# Minibinder design against a Solimonas JAB domain-containing protein

The target is a JAB domain-containing protein from Solimonas.

Target sequence: MVTETALILPRRLALRILAAAQNAAPGRTAGVVGSDSDGPVAFMQLRNGAQQTETQLVHSSGDIQAARFALDGRGLGLWAYVVSHPAGPAEPKAEDFRLSPYPDAVHLVISLSTKGVLEMRAWQRIGAEPRERVLKIRD

Starting binder: MLEFGKHYRILKIESEDGITTVTFQLLETKEIYEAEFEKDKDGEYIETAPFFKGGHWFFLAKESKKNVIEIIKKKQ

Predicted complex (target, then binder):
């Protein structure tokens, strides 16, 4: 059984995340979504310092630390880690979770592989394998 | 009548209650999607939601969104 509770992402936040992914293409992008008691409220893009490899997205410890400080300074929890696949599907690669700075978090995965559109899906590790979460974009 | 963008063809444009809905087909996959647009306070069209198909959320790529908005303006 996959998780039953839908993830609710505000439309403005979803659009900001998708724009960041498109602006970084053909490079990968990543970021974090921070939440308060009412749900996700902020997106912070991590700088893309990683060189393209077939499977890797690598962040500097400084960029990861800066994101943590920003969330903490705003009283926000981590709601999701965002990662893009410019040429692949909106599914995590094995490397995405293995190399994730937040392996237990929700992963919002963005695909740009279909020209003209971007796709977003949500995943979270349940046991050994990631499982898709139901994602809803609210008005 | 069909209008073409770089990556899509437009099948239909409908406006109702301040929402403009564009039905389009992606040239690569032949899949058909709907996108919604509204005017903001300055009269400029904005895409108001990623669209939903097959359990997945989609968003028009920046170039396609710009081109679709220009087509909407020409049809007004």
């Amino acid at each position: 059984m996959v998780t039953e509770t839908a993830l609710i992402l505000p439309r403005r936040l979803a659009l900001r995340i998708l724009a960041a992914a498109q602006n970084a293409a053909p490079g990968r992008t990543a970021g974090v979504v921070g939440s308060d008691s009412d749900g996700p409220v902020a997106f912070m893009q991590l700088r893309n310092g990683a060189q393209q490899t077939e499977t890797q997205l690598v962040h500097s410890s400084g960029d990861i630390q800066a994101a943590r400080f920003a969330l903490d300074g705003r009283g926000l929890g981590l709601w999701a880690y965002v990662v893009s696949h410019p040429a692949g599907p909106a599914e995590p690669k094995a490397e995405d979770f293995r190399l994730s700075p937040y392996p237990d978090a929700v992963h919002l995965v963005i695909s740009l592989s279909t020209k003209g559109v971007l796709e977003m899906r949500a995943w979270q590790r349940i046991g050994a394998e990631p499982r898709e979460r139901v994602l809803k974009i609210r008005d | 009548m069909l209008e073409f963008g770089k990556h899509y063809r437009i099948l239909k444009i409908e406006s109702e209650d301040g929402i403009t809905t564009v039905t389009f087909q992606l040239l690569e996959t032949k899949e058909i999607y709907e996108a919604e647009f509204e005017k903001d306070k300055d009269g400029e069209y904005i895409e108001t939601a990623p669209f939903f198909k097959g359990g997945h959320w989609f968003f028009l790529a920046k170039e396609s969104k710009k081109n679709v908005i220009e087509i909407i303006k020409k049809k007004q």

All structures and outcomes here come from computational prediction of the interface, not from measurement.

## The binder's pairing strand and its neighbours

The first candidate is H56R, on a binder strand where the histidine hydrogen-bonds to the target's E119 and touches R121. The result is predicted to be a better binder. The arginine forms a salt bridge with E119, and this charge pairing likely outweighs a lost hydrogen bond from binder K62 to target N23. The candidate becomes the parent sequence.

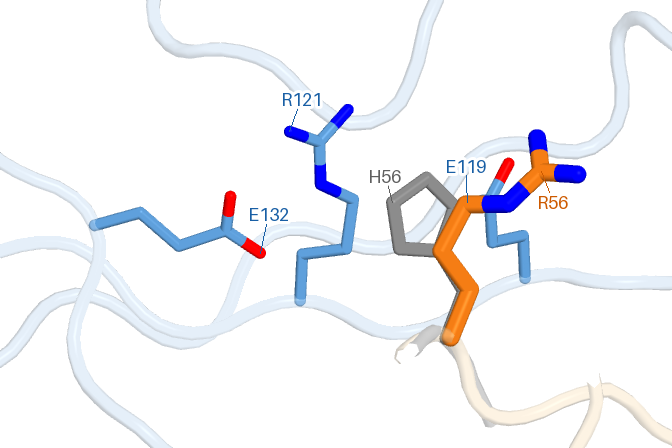
H56R near target E119, R121 and E132, with the old side chain gray, the new one orange and target residues blue, as in every close-up. These views use one predicted model apiece and draw its polar contacts as dashes; some don't hold up in repeat predictions, and the text doesn't count them.

W57F shrinks a tryptophan that pairs backbones with the target's M120, hydrogen-bonds to the L135 backbone and lies against L135, K136 and I137. For binding to the target, it is predicted to be detrimental. The complex cannot be placed reliably, perhaps because a phenyl ring fits this pocket poorly.

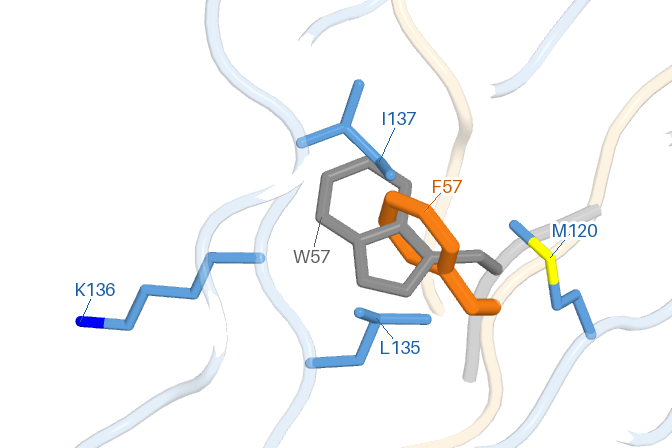
W57F beside target M120, L135, K136 and I137.

F51R and F59L replace two aromatics: F51 rests on the target's V117, while F59 covers helix residues L15 and L18 and pairs backbones with L118. The mutations are expected to hinder binding. The model settles on no clear arrangement. A charge beside V117 may be costly, but the two effects cannot be separated.

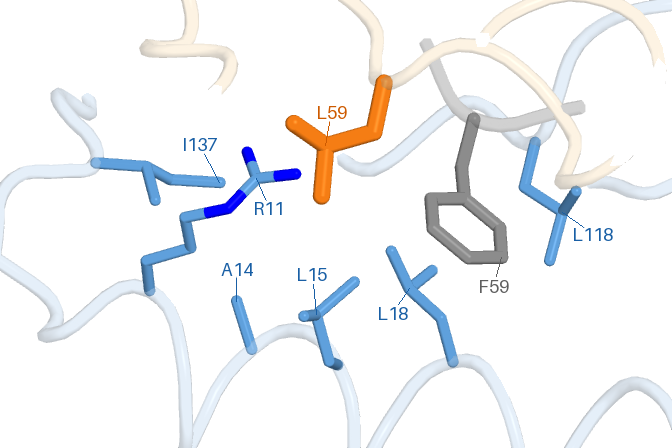
F59L near target L15, L18 and L118.

E28D shortens a loop residue that hydrogen-bonds to the target's K115 backbone, and F59D acidifies the position over L15 and L18. The prediction is a far worse binder, with no trustworthy docking. Aspartate may fall short of K115, and a carboxylate among leucines is probably hard to bury.

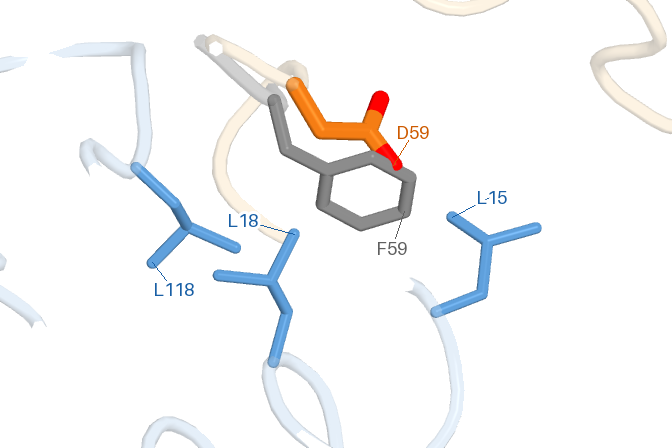
F59D with target L15, L18 and L118.

L26G removes a side chain touching the target's V117, and L60D alters a strand residue that only grazes Q22 and G116 to L118. The pair is computed to be highly detrimental. Its placement is uncertain. Both mutations trade leucine for a poor strand former, so the binder's own sheet may suffer.

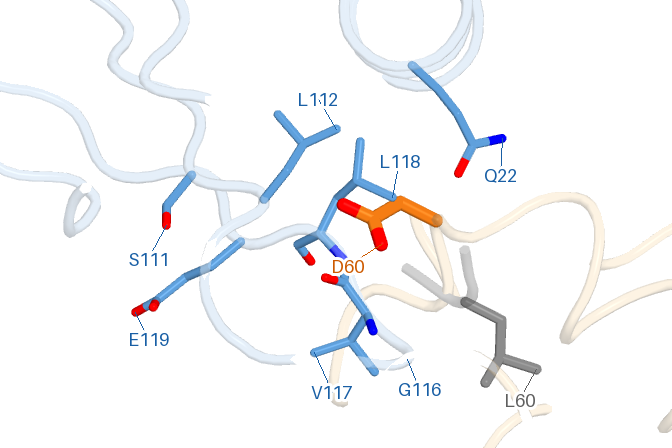
L60D laid onto the parent's pose, near target Q22, G116, V117 and L118.

## The loops and rim of the interface

H7D changes a loop residue lying against the target's K115 and G116, and F52E one with no lasting target contact. Together they are predicted to help binding. D7 keeps both neighbours, while binder E28 gains target T114 and binder A61 gains target V117. An acid plausibly suits the nearby lysine, though neither mutation is tested alone. Both enter the parent sequence.

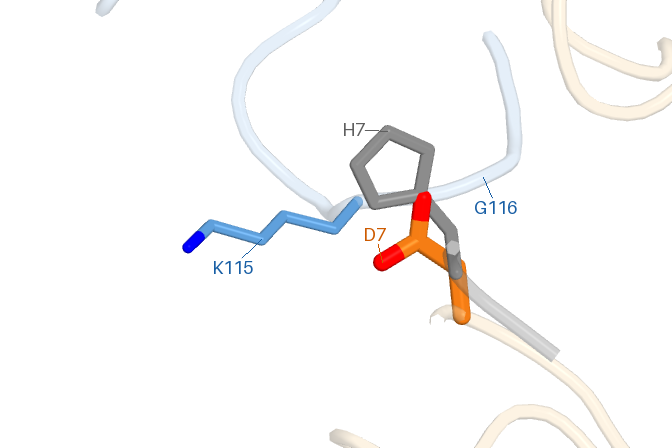
H7D beside target K115 and G116.

A49V enlarges a loop residue touching the target's R11, and L60F enlarges the grazing leucine. This candidate is modelled as a worse binder. V49 leaves R11, F60 still only skims the target, and binder F58 and A61 lose target V117. The added bulk may shift the strand.

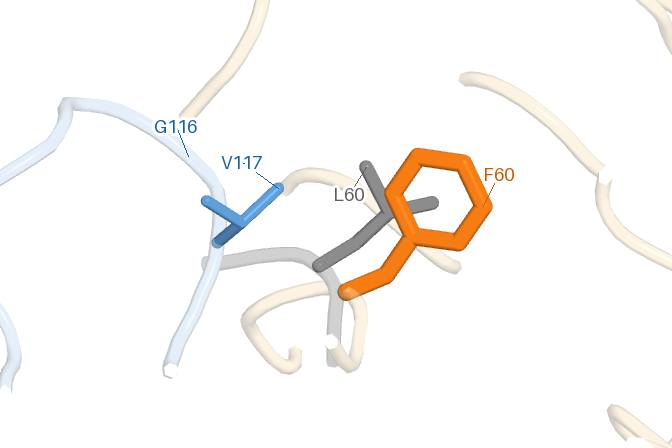
L60F near target G116 and V117.

A61L extends an alanine that pairs backbones with the target's G116 and touches V117. The predicted effect on binding is detrimental. Leucine adds target Q22 and L118, but binder K62 loses its packing against Q22 and E28 its contact with T114. The larger side chain seems to displace its neighbours.

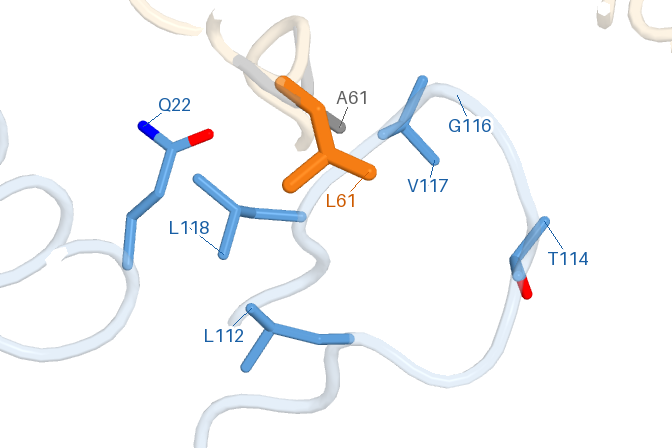
A61L among target Q22, T114, G116, V117 and L118.

E28N alters the glutamate that reaches the target's T114 and K115, and T48E a loop residue that brushes R11 and L15. The combination is expected to hinder binding. N28 has no steady contact, and binder K6 nears the like-charged target K115. These costs apparently exceed the gain of a backbone hydrogen bond from E48 to target R11 and a salt bridge from D7 to K115.

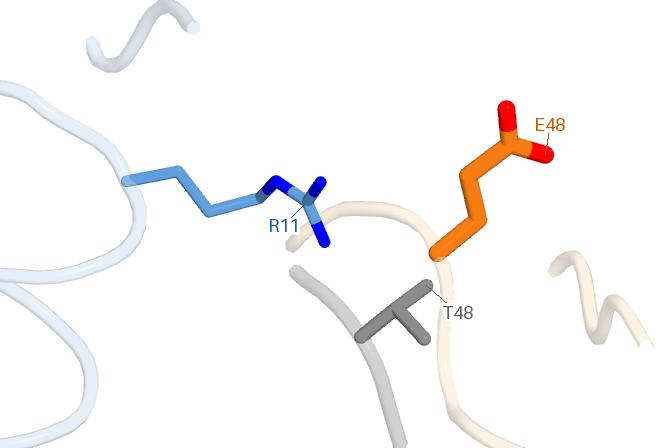
T48E beside target R11.

## Side chains along the paired strands

W57M replaces the tryptophan beside the target's L135 to I137, and K62Y a helix residue whose backbone hydrogen-bonds to target Q22. The model predicts a worse binder. Y62 keeps Q22, and M57 adds contact with target L9 and M120 but gives up the L135 hydrogen bond. Binder E28 also loses T114. The contacts point to no single cause.

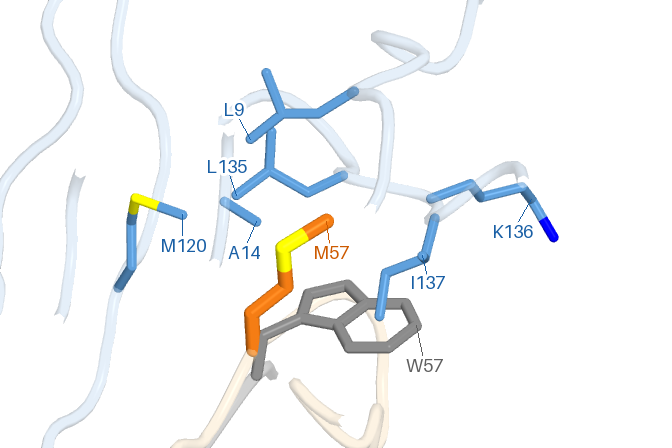
W57M among target L9, M120, L135, K136 and I137.

F58D removes a ring lying across the target's V117 and E119, and L60M varies the grazing leucine. For binding, the pair is predicted to be severely detrimental. No dependable complex emerges. Aspartate would uncover V117 and face the like-charged E119, making it the likelier culprit.

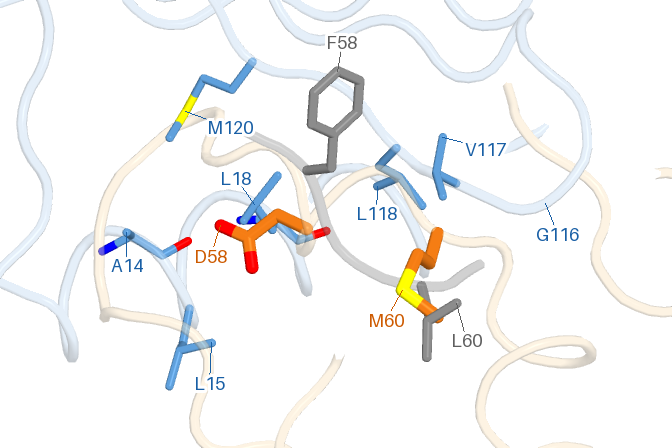
F58D and L60M laid onto the parent's pose, near target L15, L18, V117 and L118.

D42N changes a loop residue with no steady target contact, and W57L revisits the tryptophan paired with the target's M120. These mutations are computed to help binding. N42 stays free, while L57 keeps the backbone pairing and nestles against target M120, L135 and I137. Binder E52 now reaches target K136 and hydrogen-bonds to the I137 backbone. Leucine's branched shape may fit better than the other replacements, although D42N could contribute. Both join the parent sequence.

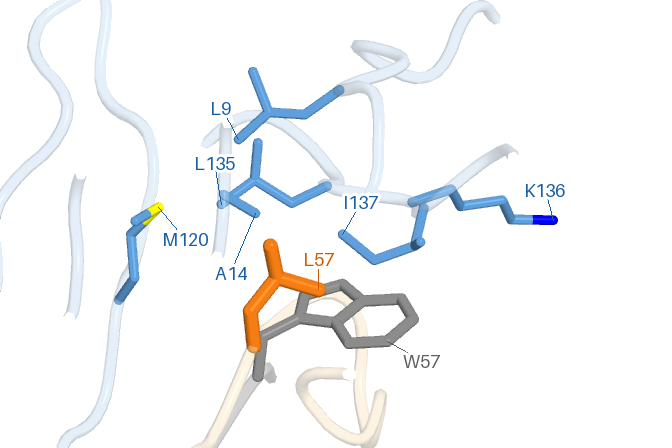
W57L among target L9, M120, L135, K136 and I137.

E28K reverses the charge next to the target's K115, and R56F removes an arginine that now bridges target E119 and E132. The forecast is a much worse binder, whose position remains unresolved. Repulsion from K115 and the loss of both salt bridges are plausible causes.

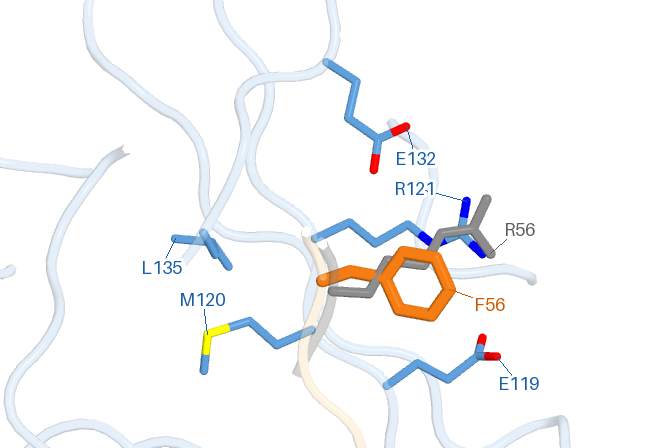
R56F near target E119, R121 and E132.

D7H restores histidine beside the target's K115 and G116, and L57Q makes the residue against M120, L135 and I137 polar. The predicted effect is strongly detrimental. H7 keeps its neighbours, but Q57 only skims the pocket and loses the M120 pairing. An amide probably suits this nonpolar site poorly, though the reversion may also matter.

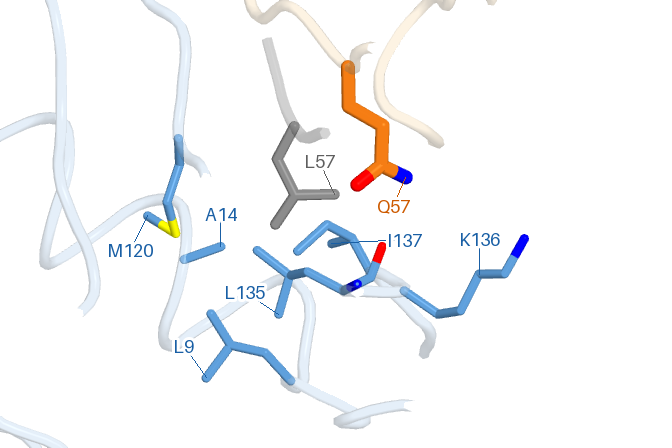
L57Q near target M120, L135, K136 and I137.

D7W puts a large ring beside the target's K115 and G116, and L60E charges the leucine that grazes G116 to L118. They are expected to hinder binding greatly. The docking is unreliable, so crowding at the loop and a disturbed binder strand are both only possibilities.

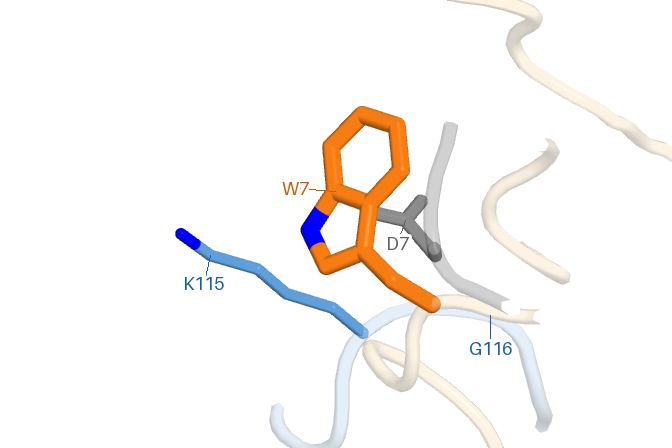
D7W laid onto the parent's pose, beside target K115 and G116.

R56E reverses the charge that bridges the target's E119 and E132, and L60W enlarges the grazing leucine. This is predicted to be a far worse binder. E56 pairs with target R121 but sits close to both glutamates, and W60 makes a backbone hydrogen bond to target Q22. Repulsion from the two acids likely dominates.

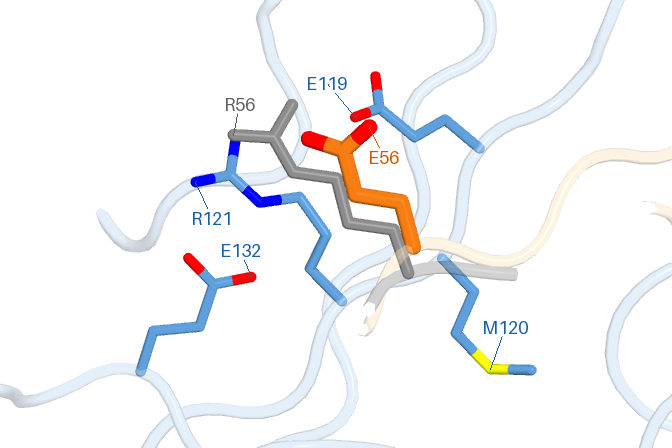
R56E among target E119, R121 and E132.

R56K keeps the positive charge facing the target's E119 and E132, and F58M keeps a nonpolar residue over V117 and E119. For binding, the pair is modelled as detrimental. K56 bridges only E119, and although M58 holds its contacts, binder F51 loses target V117. Arginine's broad tip and phenylalanine's flat ring may each fit better.

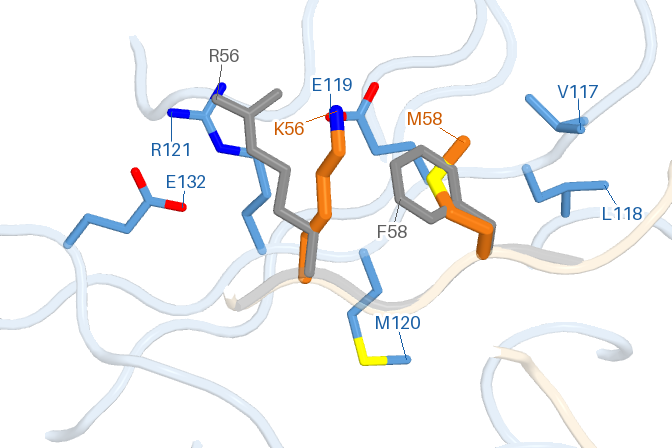
R56K and F58M near target V117, E119, R121 and E132.

L2N changes a loop residue with no lasting target contact, and F59A trims the ring over the target's L15 and L18. The mutations are predicted to help binding. N2 stays free, and A59 keeps L18 and the backbone pairing with L118. Binder E36 gains a salt bridge to target R11, while R56 loses its bridge to E132. The smaller residue may let the binder settle differently against the helix, though L2N could share the credit. Both are kept.

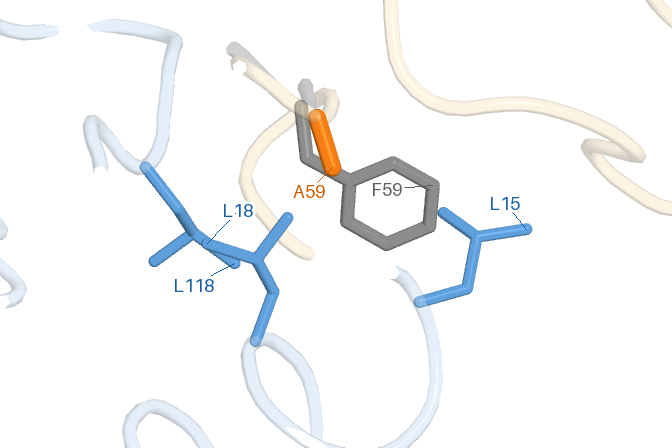
F59A near target L15, L18 and L118.

## What this target asks of a binder

The best design carries L2N, H7D, D42N, F52E, H56R, W57L and F59A. Its predicted binding is far better than that of the starting binder, and its interface is modelled with confidence.

Final binder: MNEFGKDYRILKIESEDGITTVTFQLLETKEIYEAEFEKDKNGEYIETAPFEKGGRLFALAKESKKNVIEIIKKKQ

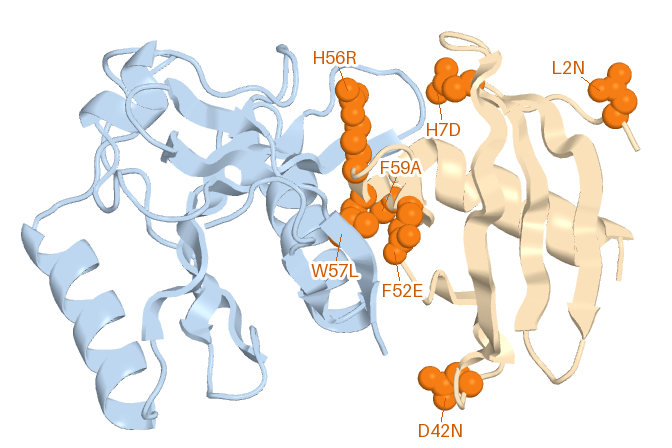
The final complex, with the target pale blue, the binder pale orange and side chains that differ from the start as orange spheres.

The predictions favor a binder strand whose positions 55, 57, 59 and 61 pair backbones with the target's L135, M120, L118 and G116. Along that strand they favor arginine at 56 facing target E119, leucine at 57 against M120, L135 and I137, phenylalanine at 58 over V117, and alanine at 59 and 61. Binder L26 and F51 complete the nonpolar cover of V117.

At the rim, the favored design sets acids against the target's basic residues: D7 and E28 near K115, E36 at R11, and E52 beside K136. Only H56R, W57F and A61L are tested alone, so the other preferences are less certain.

The predictions argue against acids at binder positions 56, 58 and 59, glutamine or phenylalanine at 57, and added bulk at 61. Every candidate that replaces E28 or L60 also fares worse, even though L60 hardly meets the target.